# Mutating a minibinder against the bacterial ribosome hibernation promoting factor

The target is the ribosome hibernation promoting factor from bacteria.

Target sequence: MAAQAAPGSEEGPTPHREPTRHIRSEEGNRMQVKVTGRHMSVTEAMKSYAEEKAQKLIRYFNRIQEIRVVLDFDGTRPMVEFIVDVERASDFVASETNDDMYAAIDKTADKLEAQLHKHKERLRGHHKGHDNEPAE

Starting binder sequence: SEDEETIKEIKELLPTEEDKKIYEKAVKKIEERGKKNPKGYYETFLLLLQKYEYLKEQGASEKEKKKFAKQLLEWLKNFLKAAEKEEKQ

A model of the two together, with the target as the first chain:
């Protein structure tokens, strides 16, 4: 009766706390990246390149929950945006235009790495509790 | 090849013979560089050819196709400037 409804099969929740840091497995990290095209189709080469750049960010900062990469053209100019969802923080967002789509991806990822580095350094300084200034 | 047909079709959409000559020169240059290193400008060029074919599939008018051709020519001119800068270095 109720058992034939969908619920029981999808559940089994909920050893939900135990290994939060553990879930950064390679398979989990790949599910955390979404690459979409706007005003364009996305080739497998582009998708793989963007995913590789996003995965490096996820490895760098383990509070990242998801990265969305939007590949676009404004007319004929490549335009790339990364939207990085971070646990207990506002999203980190960067974008670049460039005549070279791969360069646009690279530069956008570099901007985010710099932002995440500053955020990561603030978290380290904050654990001391008081008037600590981050080194960076 | 299909890319070659697309390249020719776009060229014929350009308004002047001068534009067509610049287009031909730029395409030859970007293809030569793509044989050595396909990443960067060459792969972006292929994506722009795919975007043109996508626009056709979506029913782009002749006016829209001509606008794209002019935009692509401007992109190719920027590529030529970047290529010349690298060669001077």
């Amino acid at each position: 009766m109720a058992a034939q409804a969908a619920p029981g099969s999808e559940e089994g929740p909920t050893p939900h706390r135990e290994p939060t840091r553990h879930i950064r497995s390679e398979e989990g990290n790949r599910m955390q990246v979404k690459v979409t095209g706007r005003h364009m189709s996305v080739t497998e080469a582009m998708k793989s390149y963007a995913e590789e750049k996003a995965q490096k960010l996820i490895r760098y900062f383990n509070r990242i929950q998801e990265i969305r990469v939007v590949l676009d053209f404004d007319g004929t100019r490549p335009m790339v945006e990364f939207i990085v969802d971070v646990e207990r923080a506002s999203d980190f967002v960067a974008s670049e235009t460039n005549d070279d789509m791969y360069a646009a991806i690279d530069k956008t990822a570099d901007k985010l790495e710099a932002q995440l580095h500053k955020h990561k350094e603030r978290l380290r300084g904050h654990h001391k509790g008081h008037d600590n200034e981050p080194a960076e | 090849s299909e890319d070659e047909e697309t390249i020719k079709e776009i060229k014929e959409l350009l308004p002047t013979e001068e534009d067509k000559k610049i287009y031909e020169k730029a395409v030859k240059k970007i293809e030569e560089r793509g044989k050595k290193n396909p990443k960067g400008y060459y792969e972006t060029f292929l994506l722009l050819l795919q975007k043109y074919e996508y626009l056709k599939e979506q029913g782009a008018s002749e006016k829209e196709k001509k606008k794209f051709a002019k935009q692509l020519l401007e992109w190719l001119k920027n590529f030529l400037k970047a290529a010349e800068k690298e060669e001077k270095q």

All structures and outcomes here are computed predictions, and none has been tested by experiment.

## 1. Asparagine 78 to lysine

Changing asparagine 78 to lysine in the binder's fourth helix is expected to make no real difference. Asn78 only grazes the target's Asp99, whereas lysine forms a salt bridge with it. The cost of desolvating the charges and restraining a flexible side chain may cancel the gain. The starting sequence remains the working design.

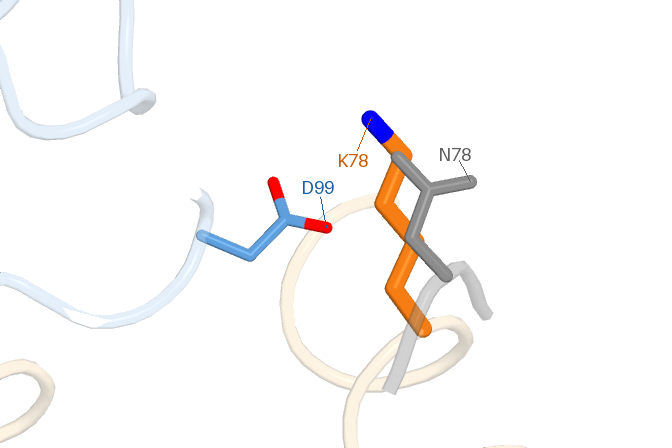
Binder asparagine 78 to lysine, with the old side chain in gray, the new one in orange and the target's Asp99 in blue. Only one of the repeated predictions is pictured each time, with dashes for its possible hydrogen bonds; the text counts only contacts that most of the models share.

## 2. Leucine 72 to methionine

Leucine 72 to methionine, also in helix 4, is expected to be neutral. Both side chains merely brush the target's Thr76, so exchanging one hydrophobic residue for another probably alters little at the interface. Leucine stays.

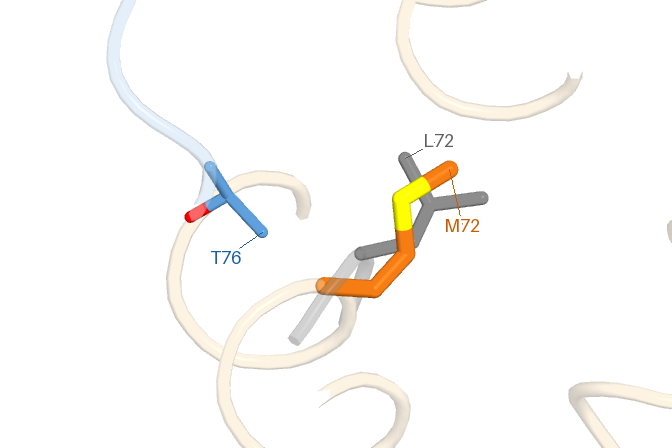
Binder leucine 72 to methionine, beside the target's Thr76.

## 3. Threonine 44 to serine

In helix 3, threonine 44 to serine is expected to hurt. Thr44 rests against the target's Pro78 and hydrogen bonds to the backbone of its Met101, while the serine variant cannot be placed reliably on the target. Serine keeps the hydroxyl, which suggests that threonine's methyl group matters, either for packing or for orienting that hydrogen bond.

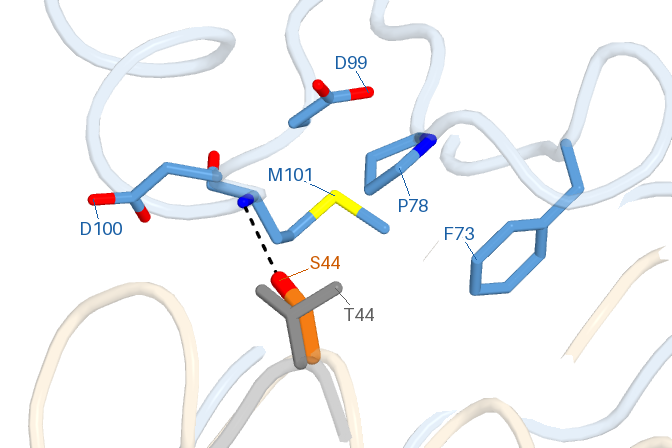
Binder threonine 44 to serine, among the target's Phe73, Pro78, Asp99, Asp100 and Met101.

## 4. Tyrosine 41 to asparagine

This variant changes tyrosine 41 to asparagine at the start of helix 3, and it is expected to hurt. Tyr41 lies against the target's Asp99; with asparagine, the arrangement of the complex becomes uncertain. A short amide probably cannot replace the broad surface of the ring, and the mutation is dropped.

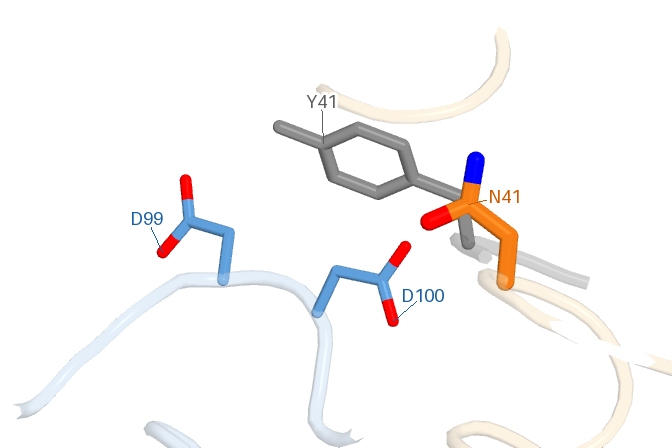
Binder tyrosine 41 to asparagine, near the target's Asp99 and Asp100.

## 5. Lysine 51 to glutamate

Reversing a charge in helix 3, lysine 51 to glutamate, is expected to hurt badly. Lys51 leans on the target's Phe73, and the variant has no dependable binding position. Lysine can lay its long hydrocarbon stem along an aromatic ring. Glutamate has a shorter stem and a negative charge, and either difference could be responsible.

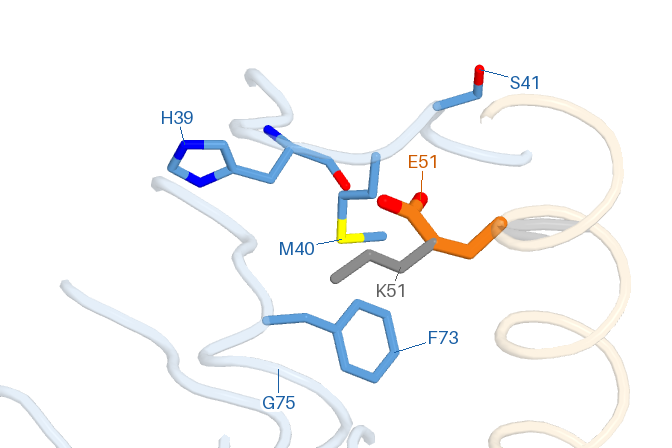
Binder lysine 51 to glutamate, overlaid on the working design's pose, with the target's His39, Met40, Ser41, Phe73 and Gly75.

## 6. Leucine 47 to asparagine

Leucine 47 to asparagine, one turn earlier in helix 3, is expected to hurt a great deal. Leu47 nestles among the target's Met46, Phe73 and Met101, and without it the prediction settles on no clear complex. The likely problem is that a polar amide gives up water in this hydrophobic patch and finds few hydrogen bonding partners in return.

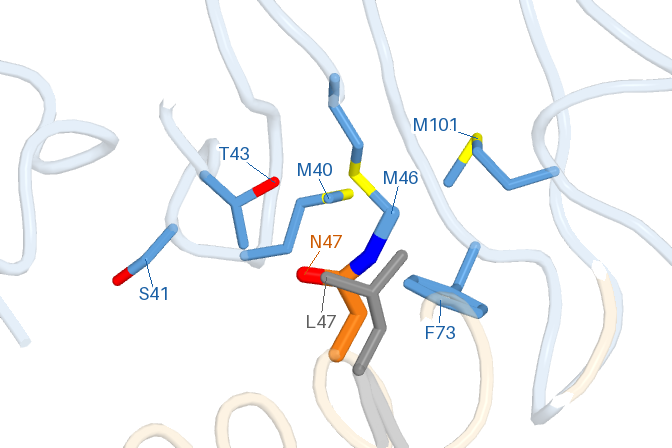
Binder leucine 47 to asparagine, with target residues including Met46, Phe73 and Met101.

## 7. Lysine 51 to valine

Mutating lysine 51 to valine is expected to hurt. Lysine reaches the target's Phe73, but the valine variant is placed too uncertainly to assign contacts. Hydrophobicity alone seems insufficient here: valine may be too short, and its branching near the backbone suits a helix poorly.

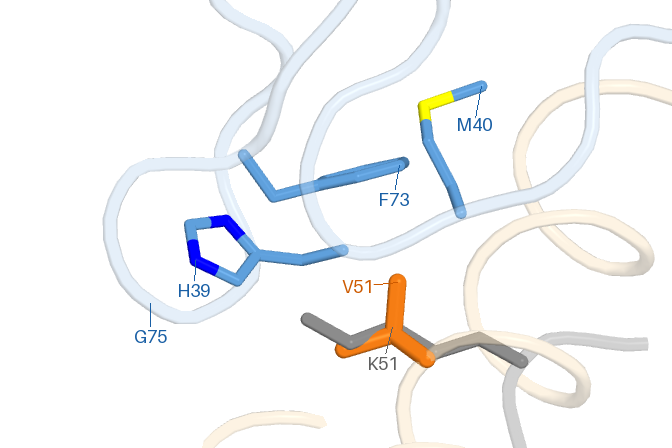
Binder lysine 51 to valine, with the target's His39, Met40, Phe73 and Gly75.

## 8. Leucine 48 to phenylalanine

Enlarging leucine 48 to phenylalanine in helix 3 is expected to hurt severely. Leu48 fits against the target's Phe73 and Thr76, and no convincing fit emerges for the variant. Since both side chains are hydrophobic, shape is the likelier issue, with the rigid ring perhaps crowding a space that leucine already fills.

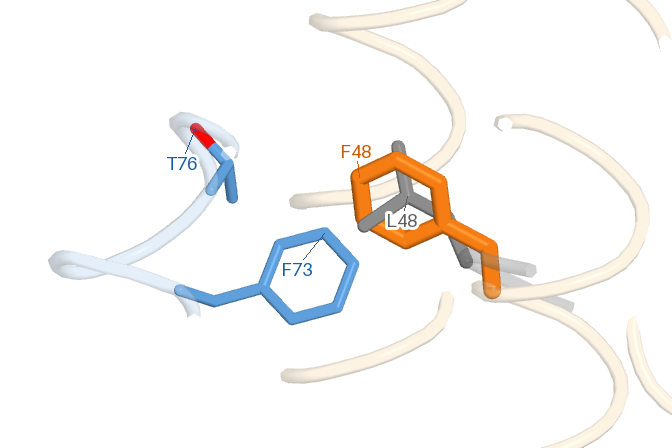
Binder leucine 48 to phenylalanine, next to the target's Phe73 and Thr76.

## 9. Phenylalanine 68 to valine

Over in helix 4, phenylalanine 68 to valine is expected to hurt. Phe68 presses against the target's Thr76, while the smaller residue leaves the binder's position in doubt. Valine probably lacks the reach to cover the same surface, and it may also support the binder's own packing less well.

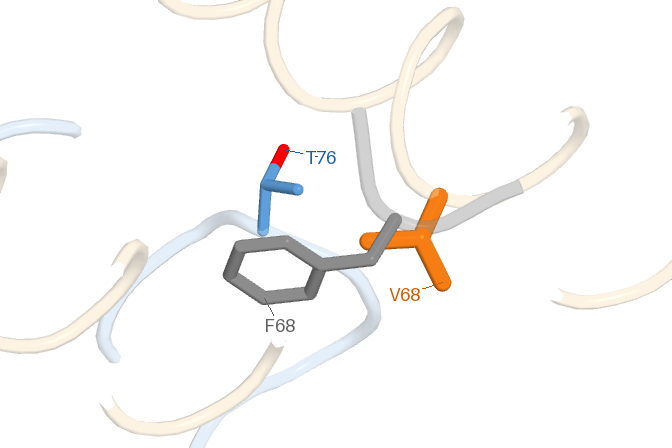
Binder phenylalanine 68 to valine, by the target's Thr76.

## 10. Phenylalanine 68 to aspartate

Phenylalanine 68 to aspartate puts a charge at the same position and is also expected to hurt. The ring that meets the target's Thr76 is gone, and again no reliable complex is predicted. With a small hydrophobic residue and a small charged one both falling short, lost bulk is a plausible common cause.

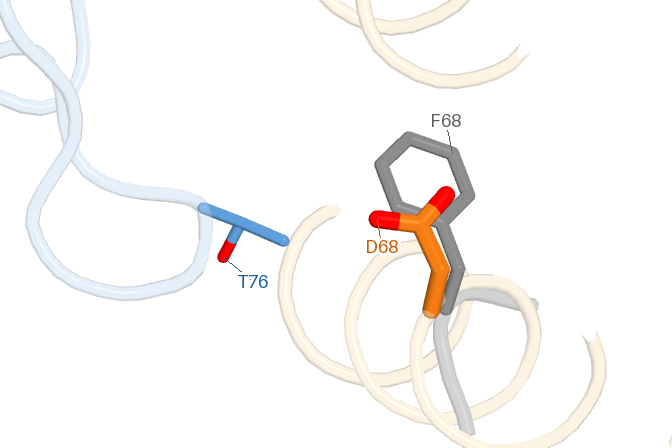
Binder phenylalanine 68 to aspartate, by the target's Thr76.

## 11. Lysine 51 to tyrosine

An aromatic replacement, lysine 51 to tyrosine, is expected to hurt. A ring could in principle take over lysine's contact with the target's Phe73, but the prediction offers no trustworthy arrangement to support that. Glutamate, valine and tyrosine all do worse here, suggesting a need for lysine's flexible reach, its positive charge or both.

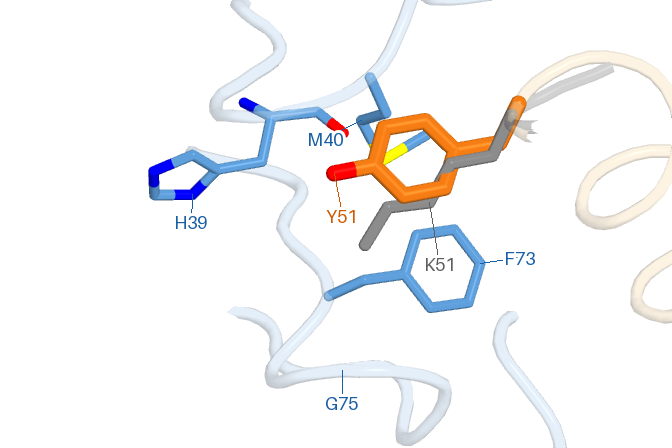
Binder lysine 51 to tyrosine, overlaid on the working design's pose, with the target's His39, Met40, Phe73 and Gly75.

## 12. Leucine 47 to tyrosine

Changing leucine 47 to tyrosine is expected to hurt greatly. Leucine's seat among the target's Met46, Phe73 and Met101 gives way to a poorly defined complex. Tyrosine is bulkier and, like asparagine, carries a polar group, so this patch appears to favor a nonpolar side chain of moderate size. The working design is still the starting sequence.

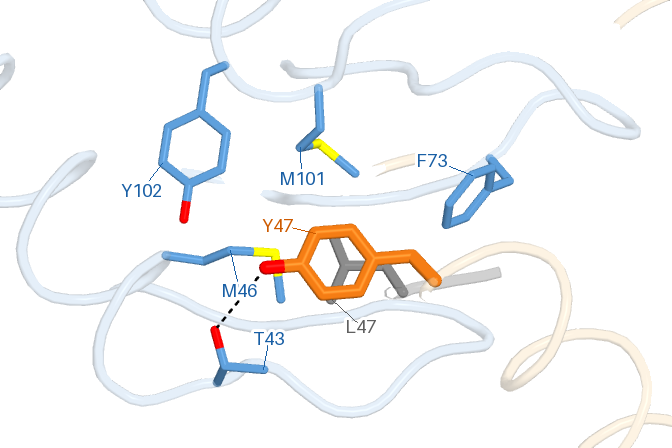
Binder leucine 47 to tyrosine, among the target's Thr43, Met46, Phe73, Met101 and Tyr102.

## 13. Lysine 39 to asparagine

In the loop before helix 3, lysine 39 to asparagine is expected to help. Lys39 only skims the target's Tyr49, and Asn39 makes no lasting target contact. The binder's Glu43 even loses its hydrogen bond to the target's Tyr102. These contacts do not explain the gain, though asparagine may suit the loop's conformation better. This variant becomes the working design.

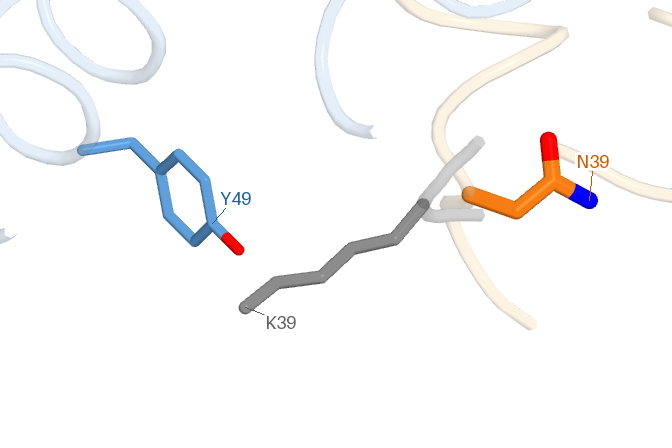
Binder lysine 39 to asparagine, with the target's Tyr49.

## 14. Glutamine 71 to histidine

Compared with the new working design, glutamine 71 to histidine in helix 4 is expected to hurt. Either residue sits against the target's Thr76 and hydrogen bonds to it through the binder's backbone. The unchanged contacts leave the loss unexplained, and glutamine is kept.

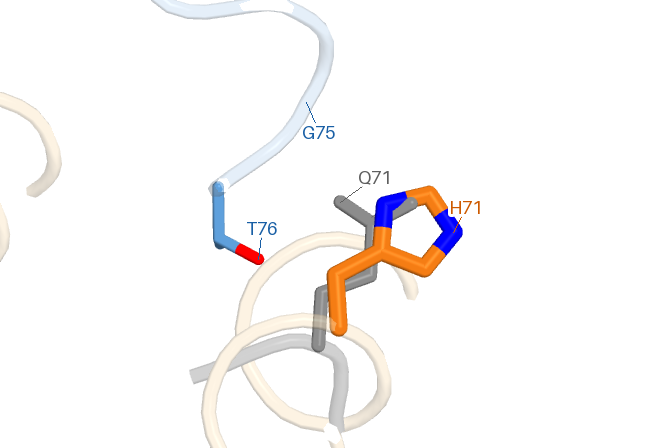
Binder glutamine 71 to histidine, near the target's Gly75 and Thr76.

## 15. Glycine 40 to valine

Glycine 40 to valine, in the loop leading into helix 3, is expected to hurt badly. Gly40 lightly touches the target's Asp100, Met101 and Tyr102, and the variant cannot be positioned with any certainty. There may be no room for a side chain, or the loop may need backbone angles that valine adopts poorly.

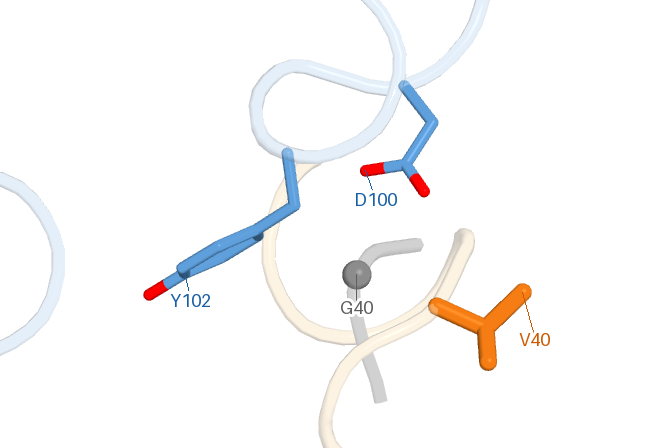
Binder glycine 40 to valine, with the target's Asp100 and Tyr102.

## 16. Asparagine 78 to glycine

Removing a side chain in helix 4, asparagine 78 to glycine, is expected to hurt. In the current working design, Asn78 hydrogen bonds to the target's Asp99. Glycine has no persistent contact, and the binder's Trp75 also stops packing against Asp99, although its Thr44 now meets the target's Asp100.

Lysine, which was neutral here in the starting design, still engaged Asp99. The loss may therefore reflect a missing polar partner, or glycine's tendency to loosen a helix. Asparagine stays.

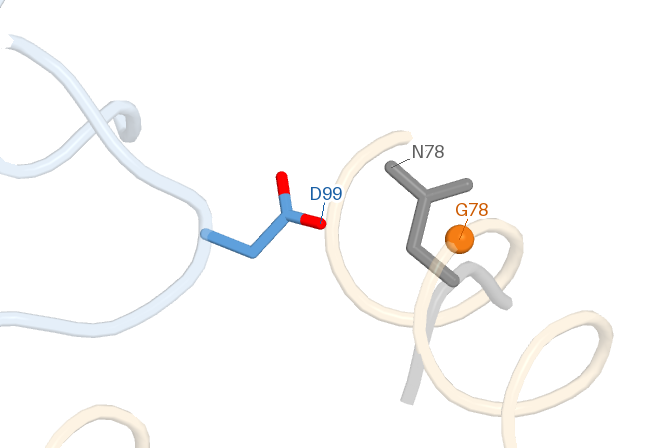
Binder asparagine 78 to glycine, beside the target's Asp99.

## 17. Tyrosine 42 to proline

Near the start of helix 3, tyrosine 42 to proline is expected to help a great deal. Neither residue keeps up contact with the target, but the neighboring interface shifts. The binder's Glu43 gains a hydrogen bond to the target's Thr43 and settles against both that residue and the target's Met46. The binder's Thr44 gives up its contacts with the target's Pro78 and Met101 backbone, and its Leu47 also leaves Met101.

Proline is often well tolerated in a helix's first turn, and it may fix the start of helix 3 in a more favorable orientation. That is an inference, since the mixed gains and losses do not establish a cause. The mutation joins Asn39 in the working design.

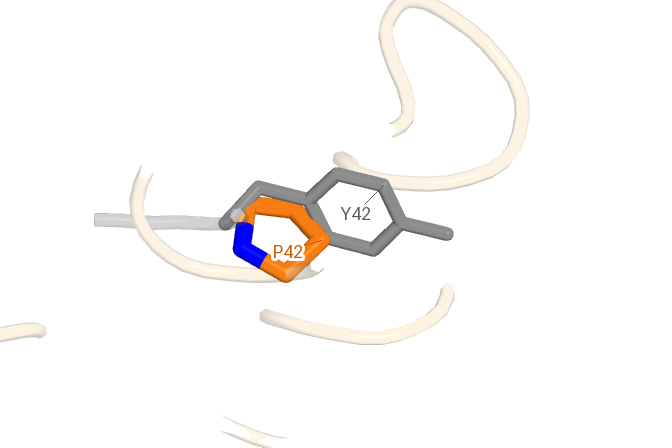
Binder tyrosine 42 to proline, with no target residue near enough to be drawn.

## What the predictions favor against this target

The best design overall carries lysine 39 to asparagine and tyrosine 42 to proline. It is predicted to be far better than the start, and its interface is modelled with confidence.

Final binder sequence: SEDEETIKEIKELLPTEEDKKIYEKAVKKIEERGKKNPNGYPETFLLLLQKYEYLKEQGASEKEKKKFAKQLLEWLKNFLKAAEKEEKQ

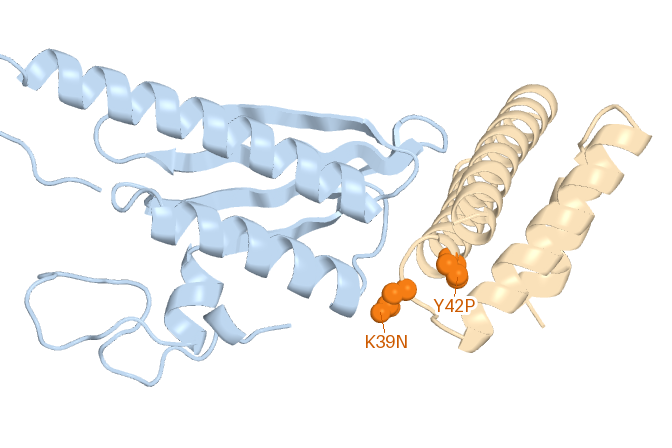
The whole final complex, with the target in pale blue, the binder in pale orange and the mutated side chains, Asn39 and Pro42, as orange spheres.

On helix 3, the predictions favor close packing around the target's Phe73 by the binder's Thr44, Leu47, Leu48 and Lys51. Leucine suits position 47, which also meets the target's Ser41, Thr43 and Met46, and position 48, which reaches its Thr76. Threonine is preferred to serine at 44. Position 51 favors long, positively charged lysine, which in the final model also hydrogen bonds to the backbone of the target's Gly75. Nearby, the binder's Tyr41 offers a broad ring to the target's Asp100, and its Glu43 hydrogen bonds to the target's Thr43 and Tyr102.

Helix 4 covers the target's Thr76 with Phe68, Gln71 and Trp75, and engages the target's Asp99 through Trp75 and Asn78. The predictions favor a large aromatic residue at 68, glutamine over histidine at 71, and a side chain at 78 that can pair with aspartate. Glu43 and Trp75 are never mutated, so their importance rests on modelled contacts alone.

The changes to avoid most are a polar or bulky residue at binder position 47, a ring at 48, a negative charge at 51 and valine in place of Gly40. Both predicted gains come from residues without sustained target contact, where the loop enters helix 3. The predictions thus favor preserving the contacting side chains while tuning the backbone that presents them.